User: What is the target, and where does the antibody meet it? These are the starting sequences.

Target: MQGKHLYEYAVIRLVPKVEREEFFNVGVILFSKKANFIKSVCLVNEEKLKLYVSEVDRELVFAHLDVFNKICSGSKDGGPIAQLDVPERFRWLTAVRSSCIQTSRPHAGFSDDLDRTLERLFKELVL

Antibody Fv: VH: QVQLVQSGAEVKKPGASVKVSCKASGYTFTNYLMHWVRQAPGQGLEWMGYIRPKNGNTKYNEKFRGKATMTSDTSASTAYMELSSLRSDDTAVYYCARNIGSGISMGYWGQGTTVTVSS VL: DIVMTQSPSTLSASVGDRVTITCKASQDILLYRAWYQQKPGKAPKLLISDGTTLQSGVPSRFSGSGSGTEFTLTISSLQPDDFATYFCQQGSVFPLTFGQGTKLEIK

The two are predicted to dock like this:
Amino acid sequence: MQGKHLYEYAVIRLVPKVEREEFFNVGVILFSKKANFIKSVCLVNEEKLKLYVSEVDRELVFAHLDVFNKICSGSKDGGPIAQLDVPERFRWLTAVRSSCIQTSRPHAGFSDDLDRTLERLFKELVL
Amino acid sequence: QVQLVQSGAEVKKPGASVKVSCKASGYTFTNYLMHWVRQAPGQGLEWMGYIRPKNGNTKYNEKFRGKATMTSDTSASTAYMELSSLRSDDTAVYYCARNIGSGISMGYWGQGTTVTVSS
Amino acid sequence: DIVMTQSPSTLSASVGDRVTITCKASQDILLYRAWYQQKPGKAPKLLISDGTTLQSGVPSRFSGSGSGTEFTLTISSLQPDDFATYFCQQGSVFPLTFGQGTKLEIK
Repeated sequence: MQGKHLYEYAVIRLVPKVEREEFFNVGVILFSKKANFIKSVCLVNEEKLKLYVSEVDRELVFAHLDVFNKICSGSKDGGPIAQLDVPERFRWLTAVRSSCIQTSRPHAGFSDDLDRTLERLFKELVL
Repeated sequence: QVQLVQSGAEVKKPGASVKVSCKASGYTFTNYLMHWVRQAPGQGLEWMGYIRPKNGNTKYNEKFRGKATMTSDTSASTAYMELSSLRSDDTAVYYCARNIGSGISMGYWGQGTTVTVSS
Repeated sequence: DIVMTQSPSTLSASVGDRVTITCKASQDILLYRAWYQQKPGKAPKLLISDGTTLQSGVPSRFSGSGSGTEFTLTISSLQPDDFATYFCQQGSVFPLTFGQGTKLEIK
């Protein structure tokens, strides 16, 4: 076992209109079962979002992202899903659904510093 | 194969208590929530709360706080729900139900336990 | 508490019909909803979780849709086995709440 932690990550996508199958990346979520780790980093590029104002409600996008992040962090005000265990929250957050906020399928890797890996993935895939 | 088997029907007088059991098999008992749901005769479904067997933490619908007490025995893979100070309007079918592994929804249900409270 | 109101309360339809049951939440619940089927004397059965995810073993004629405060369960071609009562449920806010039920009667 070379890496210290097996992790899974997924890219968080803004999907303005599901039927068009267009999206752009707005964040990364990273999970490690053994480390009991789950964390997300998000940034919506407002200039890209403006290109889709006729197809998606900005308020709805940020409402979904807010709920996503509360569930990810296990916040008390994130509702019943946020009270699930870390693996259950990750599986719920990365499940396929019809929403303006979706994810890629999870991808596995190994890391000796999960926070640093998350920051690197965010810079590479979102910024 | 996930299976939830509940204890048998109970007939009680007002003021008594009853303890319903829900024995789980076919999965790791401590990895999931156990919900309790009631259904009065001819009525809809009403969520009572859940217990997380891993640590014993509970979440109650406030309507049933003080009426229902949820516990579990991890060595027996069994959840319990005790109703105290029974009244005639506690007459109902009581279900245990386990959440699905990727959500809060109740994917697996016990067969139900009928509790009848009459004088 | 979030009130879940189903319509209609009772629905009569023929085999082969397309049937739609509507559930309205008293506030926006985004994605946290489920649909259950219950036959007389039996425990409820989960059909759809999280608005659109069909549970294993549930026929593909069942589908869920909707957003915000209104959600629907659709049976595209009603079969005799679909005679039952249907409940919606929200999981967005504690306490979890169910709709009052829709009894589906097959002519």

Model: The target is a DUF3037 domain-containing protein from Bacteroidales. The site spans helices and loops, mixing nonpolar residues such as Val67, Pro80 and Trp92 with charged ones such as Asp85, Glu88 and Arg97. All structures and binding outcomes here come from computation rather than measurement. Numbering is sequential along each chain, and antibody residues are marked heavy or light.

User: What does light Tyr32→Phe do?

Model: It is predicted to improve binding greatly, and this design becomes the incumbent, the best so far and the base for further mutations. In CDR-L1, the tyrosine lies against the target's Val67, Ile71 and Trp92. Phenylalanine keeps these and adds Ile81. This nonpolar patch probably suits a ring with no hydroxyl to bury.

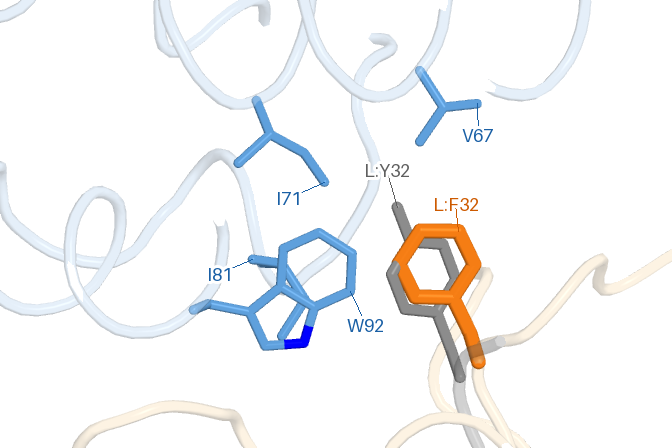
Light Tyr32→Phe, with the old side chain gray, the new one orange, and target Val67, Ile71, Ile81 and Trp92 blue. The close-ups each come from a single predicted structure, whose polar contacts are dashed; the discussion ignores those that don't recur across predictions.

User: How about light Gly91→Tyr with light Val93→Glu?

Model: The pair comes out far ahead in the prediction and joins the incumbent. Both CDR-L3 positions only graze target Pro80, before and after. Elsewhere, light Asp50 gains a salt bridge to target Arg97, and light Leu30 reaches target His64. Heavy Leu33 loosens from target Leu84, while heavy Asn99 and Gly101 lose hydrogen bonds to target Glu88 and Arg91, respectively. The antibody may settle differently, but neither mutation can be credited alone.

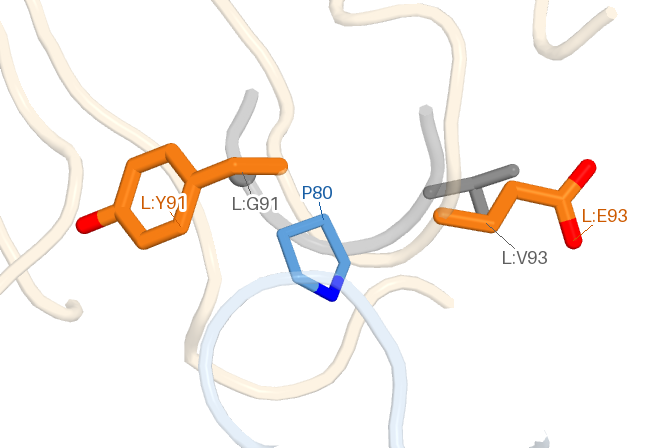
Light Gly91→Tyr and Val93→Glu with target Pro80.

User: And heavy Leu33→Pro together with heavy Arg52→Tyr?

Model: They are predicted to be severely damaging, so the incumbent stays. Heavy Leu33 in CDR-H1 only brushes target Leu84, but heavy Arg52 in CDR-H2 forms salt bridges with target Asp85 and Glu88. The variant cannot be placed reliably on the target. Lost charge pairing could be responsible, as could a loop distorted by proline.

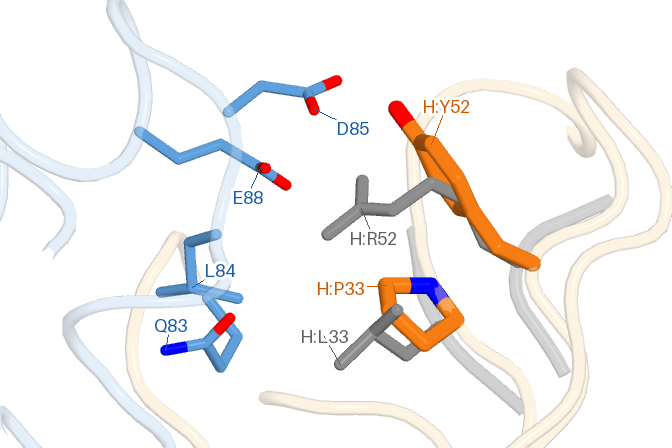
Heavy Leu33→Pro and Arg52→Tyr laid onto the earlier pose, with target Gln83, Leu84, Asp85 and Glu88.

User: What about heavy Arg52→Tyr alone?

Model: It falls far behind in the prediction, again without a dependable pose, so the proline is not needed for a large loss. Tyrosine can donate a hydrogen bond, but presumably cannot replace a positive charge facing two target carboxylates.

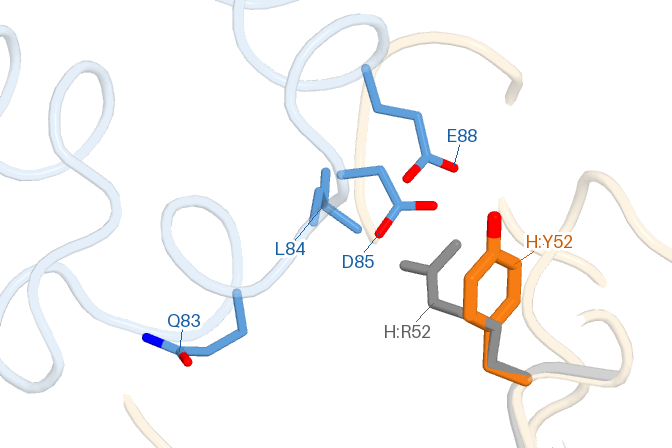
Heavy Arg52→Tyr overlaid on the earlier pose, near target Asp85 and Glu88.

User: How does light Phe94→Arg fare?

Model: It is predicted to impair binding sharply. The incumbent's CDR-L3 ring rests on target Pro80, whereas the arginine design has no trustworthy placement. Aromatic faces pair well with proline rings, and a flexible, charged side chain is probably a poor substitute.

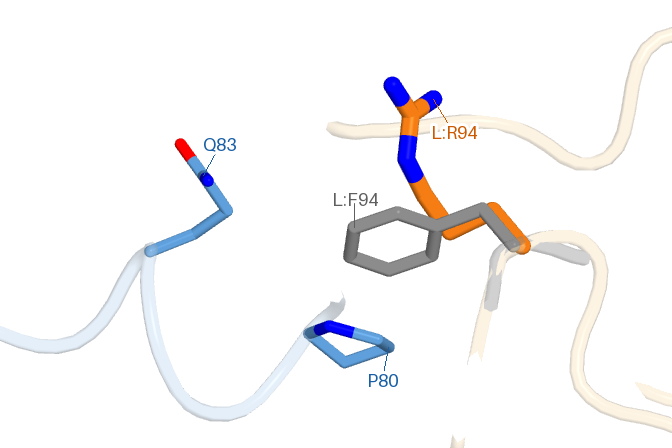
Light Phe94→Arg laid onto the earlier pose, with target Pro80 and Gln83.

User: What happens with light Leu30→Ile and light Thr52→Asn?

Model: This design comes out behind in the prediction and is set aside. Light Leu30 covers Ala63, His64 and Val67 on a target helix; isoleucine, branching nearer the backbone, loses Ala63. In CDR-L2, light Thr52 skims target Ser98, while asparagine makes no consistent contact. Either change could account for the loss.

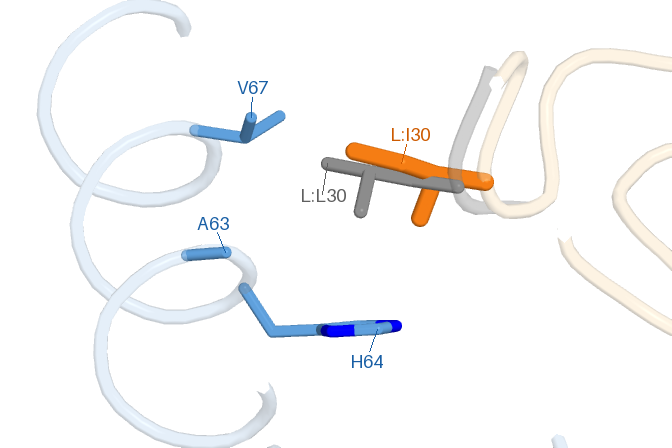
Light Leu30→Ile beside target Ala63, His64 and Val67.

User: And heavy Gly103→Lys?

Model: That is predicted to be highly damaging. This CDR-H3 glycine lightly touches target Ile81, Leu84 and Trp92, and with lysine no clear binding arrangement emerges. There may be too little room for a side chain, or the loop may need glycine's backbone freedom.

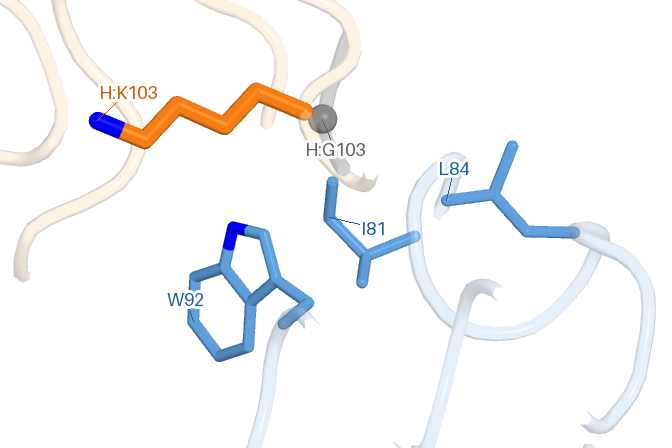
Heavy Gly103→Lys with target Ile81, Leu84 and Trp92.

User: What does light Tyr91→Leu change?

Model: It is predicted to impair binding, so tyrosine stays. Either residue only grazes target Pro80, so direct contact explains little. Light Asp50 loses its salt bridge to target Arg97, and light Leu30 leaves target Ala63. Meanwhile, heavy Asn99 and Gly101 regain their hydrogen bonds, and heavy Ile104 meets target Leu84. This partly reverses the earlier shift, suggesting that light position 91 influences how the two chains sit on the target.

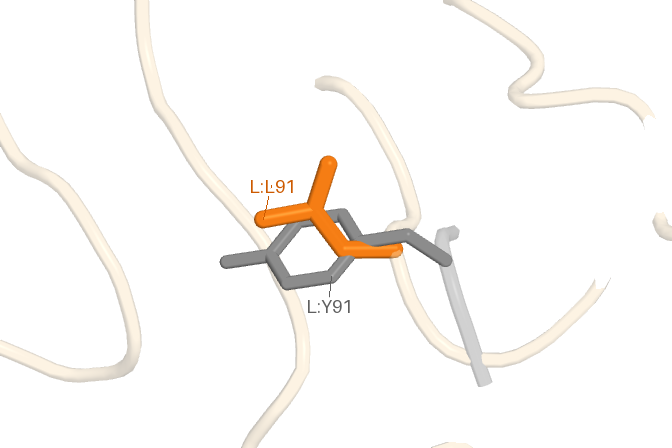
Light Tyr91→Leu, with no target residue close enough to draw.

User: How about heavy Arg52→Ile plus heavy Ile104→Leu?

Model: The prediction puts them far behind the incumbent. Replacing the arginine removes the charge that pairs with target Asp85 and Glu88, while the CDR-H3 mutation reshapes a side chain nestled against target Pro80 and Ile81. The resulting pose is uncertain. Charge loss fits the earlier results at heavy position 52, but the leucine's own effect is unknown.

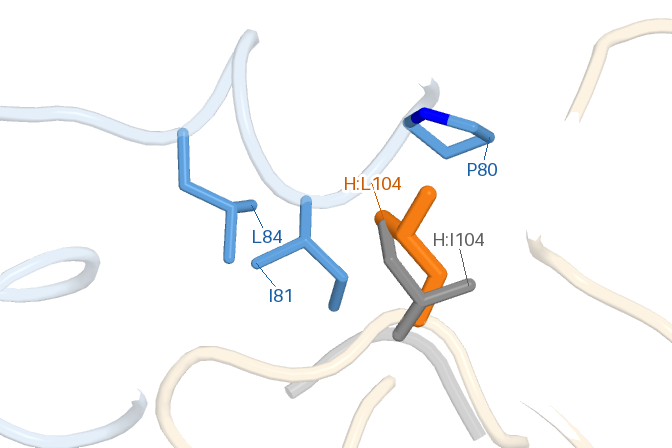
Heavy Ile104→Leu overlaid on the earlier pose, with target Pro80, Ile81 and Leu84.

User: And heavy Ile104→Trp by itself?

Model: It is predicted to impair binding severely. Isoleucine fits against target Pro80 and Ile81, but the tryptophan design finds no reliable pose. Both residues are hydrophobic, so size or shape is the likely problem.

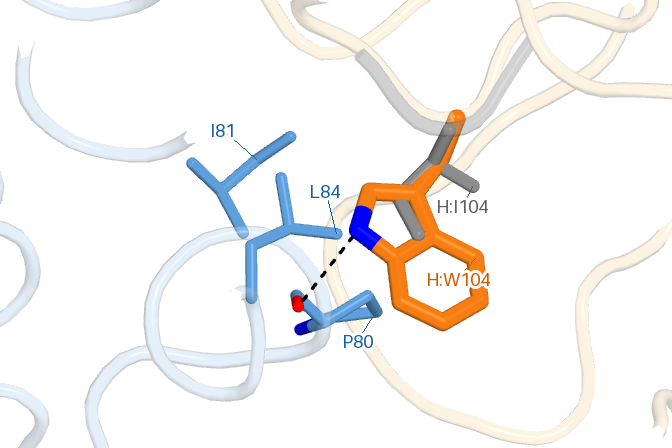
Heavy Ile104→Trp beside target Pro80, Ile81 and Leu84.

User: What about light Tyr91→His with light Ser92→Arg?

Model: The pair is predicted to be tolerated, about level with the incumbent, which is retained. Histidine lies against target Ile81, where tyrosine only brushed Pro80. Arginine trades serine's faint contact with target Gly79 and Pro80 for a hydrogen bond to the backbone of target Asp77. New contacts bring no evident net gain, though the two mutations might offset each other.

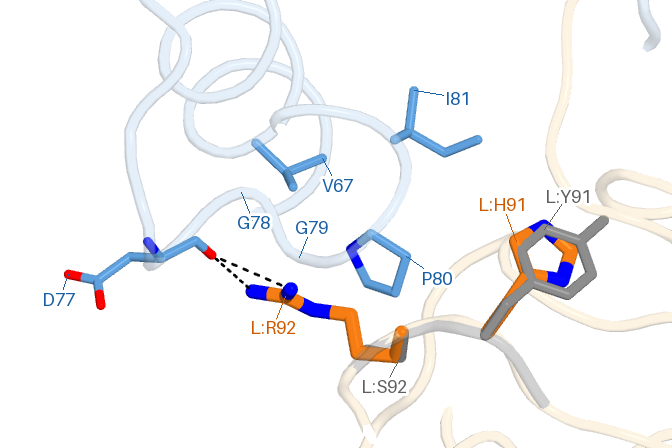
Light Tyr91→His and Ser92→Arg with target Asp77, Gly79, Pro80 and Ile81.

User: How does heavy Gly103→Ile do?

Model: It comes out far behind in the prediction. Glycine's slight contacts with target Ile81, Leu84 and Trp92 give way to an uncertain pose. Since nonpolar isoleucine fares as poorly as lysine, crowding or backbone strain is a likelier explanation than charge.

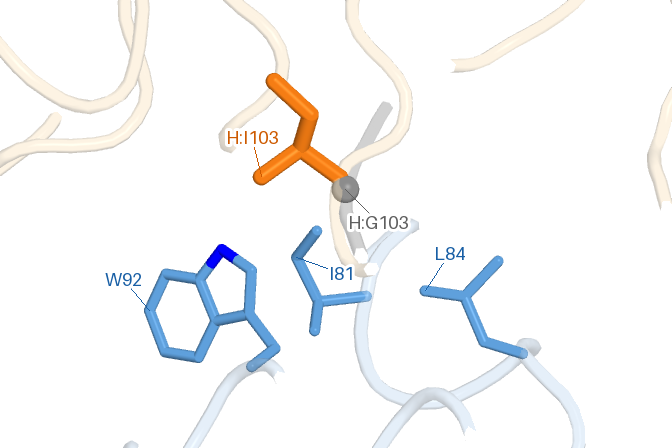
Heavy Gly103→Ile near target Ile81, Leu84 and Trp92.

User: What about heavy Ser102→Val with light Ser92→Arg?

Model: This combination is predicted to be advantageous and becomes the incumbent. In CDR-H3, valine sits against target Arg91 and Trp92 as serine did, perhaps offering a better nonpolar fit. Light Arg92 again reaches the backbone of target Asp77 with a hydrogen bond that serine lacked. Neither mutation appears alone, so the gain belongs to the pair.

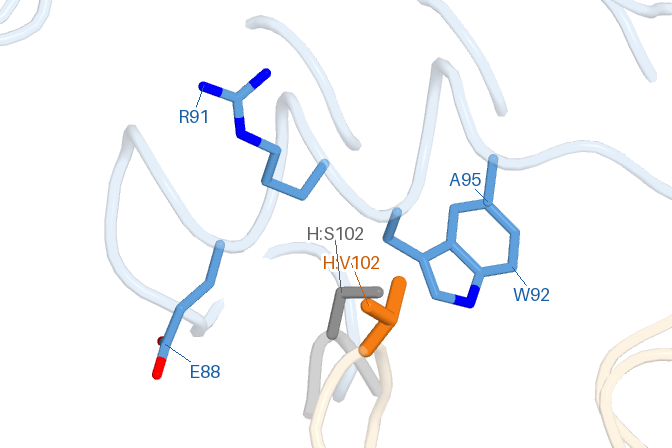
Heavy Ser102→Val with target Glu88, Arg91, Trp92 and Ala95.

User: And light Phe32→Pro with light Leu96→Tyr?

Model: Together they are predicted to be damaging and are not kept. Proline retains target Ile81 but loses the phenylalanine's contacts with Val67, Ile71 and Trp92. In CDR-L3, tyrosine meets target Pro80 as leucine did. Heavy Ile104 gains target Leu84 and light Leu31 gains target His64 and Ser99, but heavy Lys54 loses a salt bridge to target Asp85. Uncovering the nonpolar patch is a plausible cause, though the tyrosine may contribute.

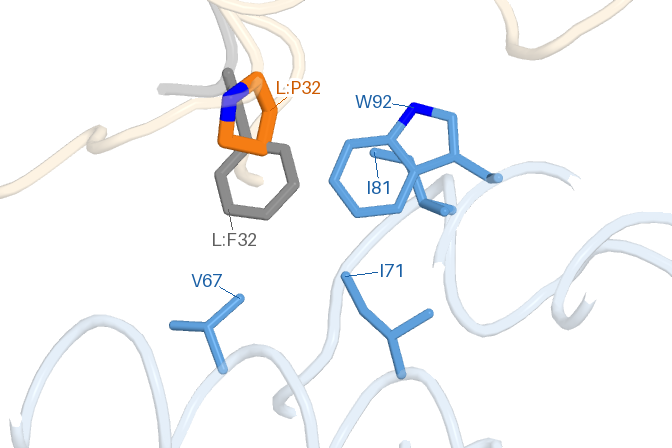
Light Phe32→Pro with target Val67, Ile71, Ile81 and Trp92.

User: What do light Tyr91→Ala and light Leu96→Gly do?

Model: They come out behind in the prediction, leaving the incumbent in place. Tyrosine grazes target Pro80 and Ile81, and alanine only Pro80. Glycine gives up the leucine's packing against that proline. Shrinking both side chains may leave CDR-L3 poorly supported, but their effects cannot be separated.

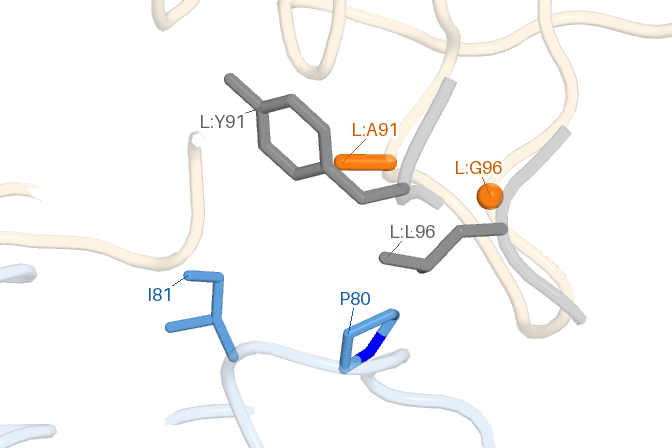
Light Tyr91→Ala and Leu96→Gly with target Pro80 and Ile81.

User: Which design is best overall?

Model: The incumbent, which is predicted to bind far better than the start and has a confidently modelled interface. It carries heavy Ser102→Val and light Tyr32→Phe, Gly91→Tyr, Ser92→Arg and Val93→Glu.

Final design: VH: QVQLVQSGAEVKKPGASVKVSCKASGYTFTNYLMHWVRQAPGQGLEWMGYIRPKNGNTKYNEKFRGKATMTSDTSASTAYMELSSLRSDDTAVYYCARNIGVGISMGYWGQGTTVTVSS VL: DIVMTQSPSTLSASVGDRVTITCKASQDILLFRAWYQQKPGKAPKLLISDGTTLQSGVPSRFSGSGSGTEFTLTISSLQPDDFATYFCQQYREFPLTFGQGTKLEIK

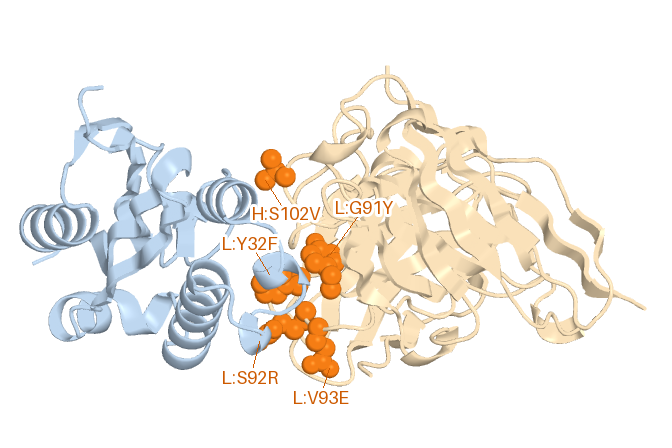
The final complex, with the target pale blue, the antibody pale orange and side chains that differ from the start as orange spheres.

User: What does this target want from a binder?

Model: The predictions favor fitted nonpolar packing supported by complementary charges. Light position 32 prefers phenylalanine against target Val67, Ile71, Ile81 and Trp92, with light Leu30 along the helix at target Ala63 and His64. Around target Pro80, they favor aromatic light Phe94 and aliphatic light Leu96 and heavy Ile104.

Heavy Arg52 supplies positive charge to target Asp85 and Glu88, with heavy Lys54 also pairing with Asp85, while light Asp50 engages target Trp92 and Arg97. Tyrosine is preferred to leucine at light position 91 despite little direct contact. Light Glu93, light Arg92 and heavy Val102 are supported only in combinations.

The predictions argue against removing the charge at heavy position 52, putting bulky side chains at heavy position 103, enlarging heavy Ile104 to tryptophan, or swapping the ring of light Phe94 for arginine.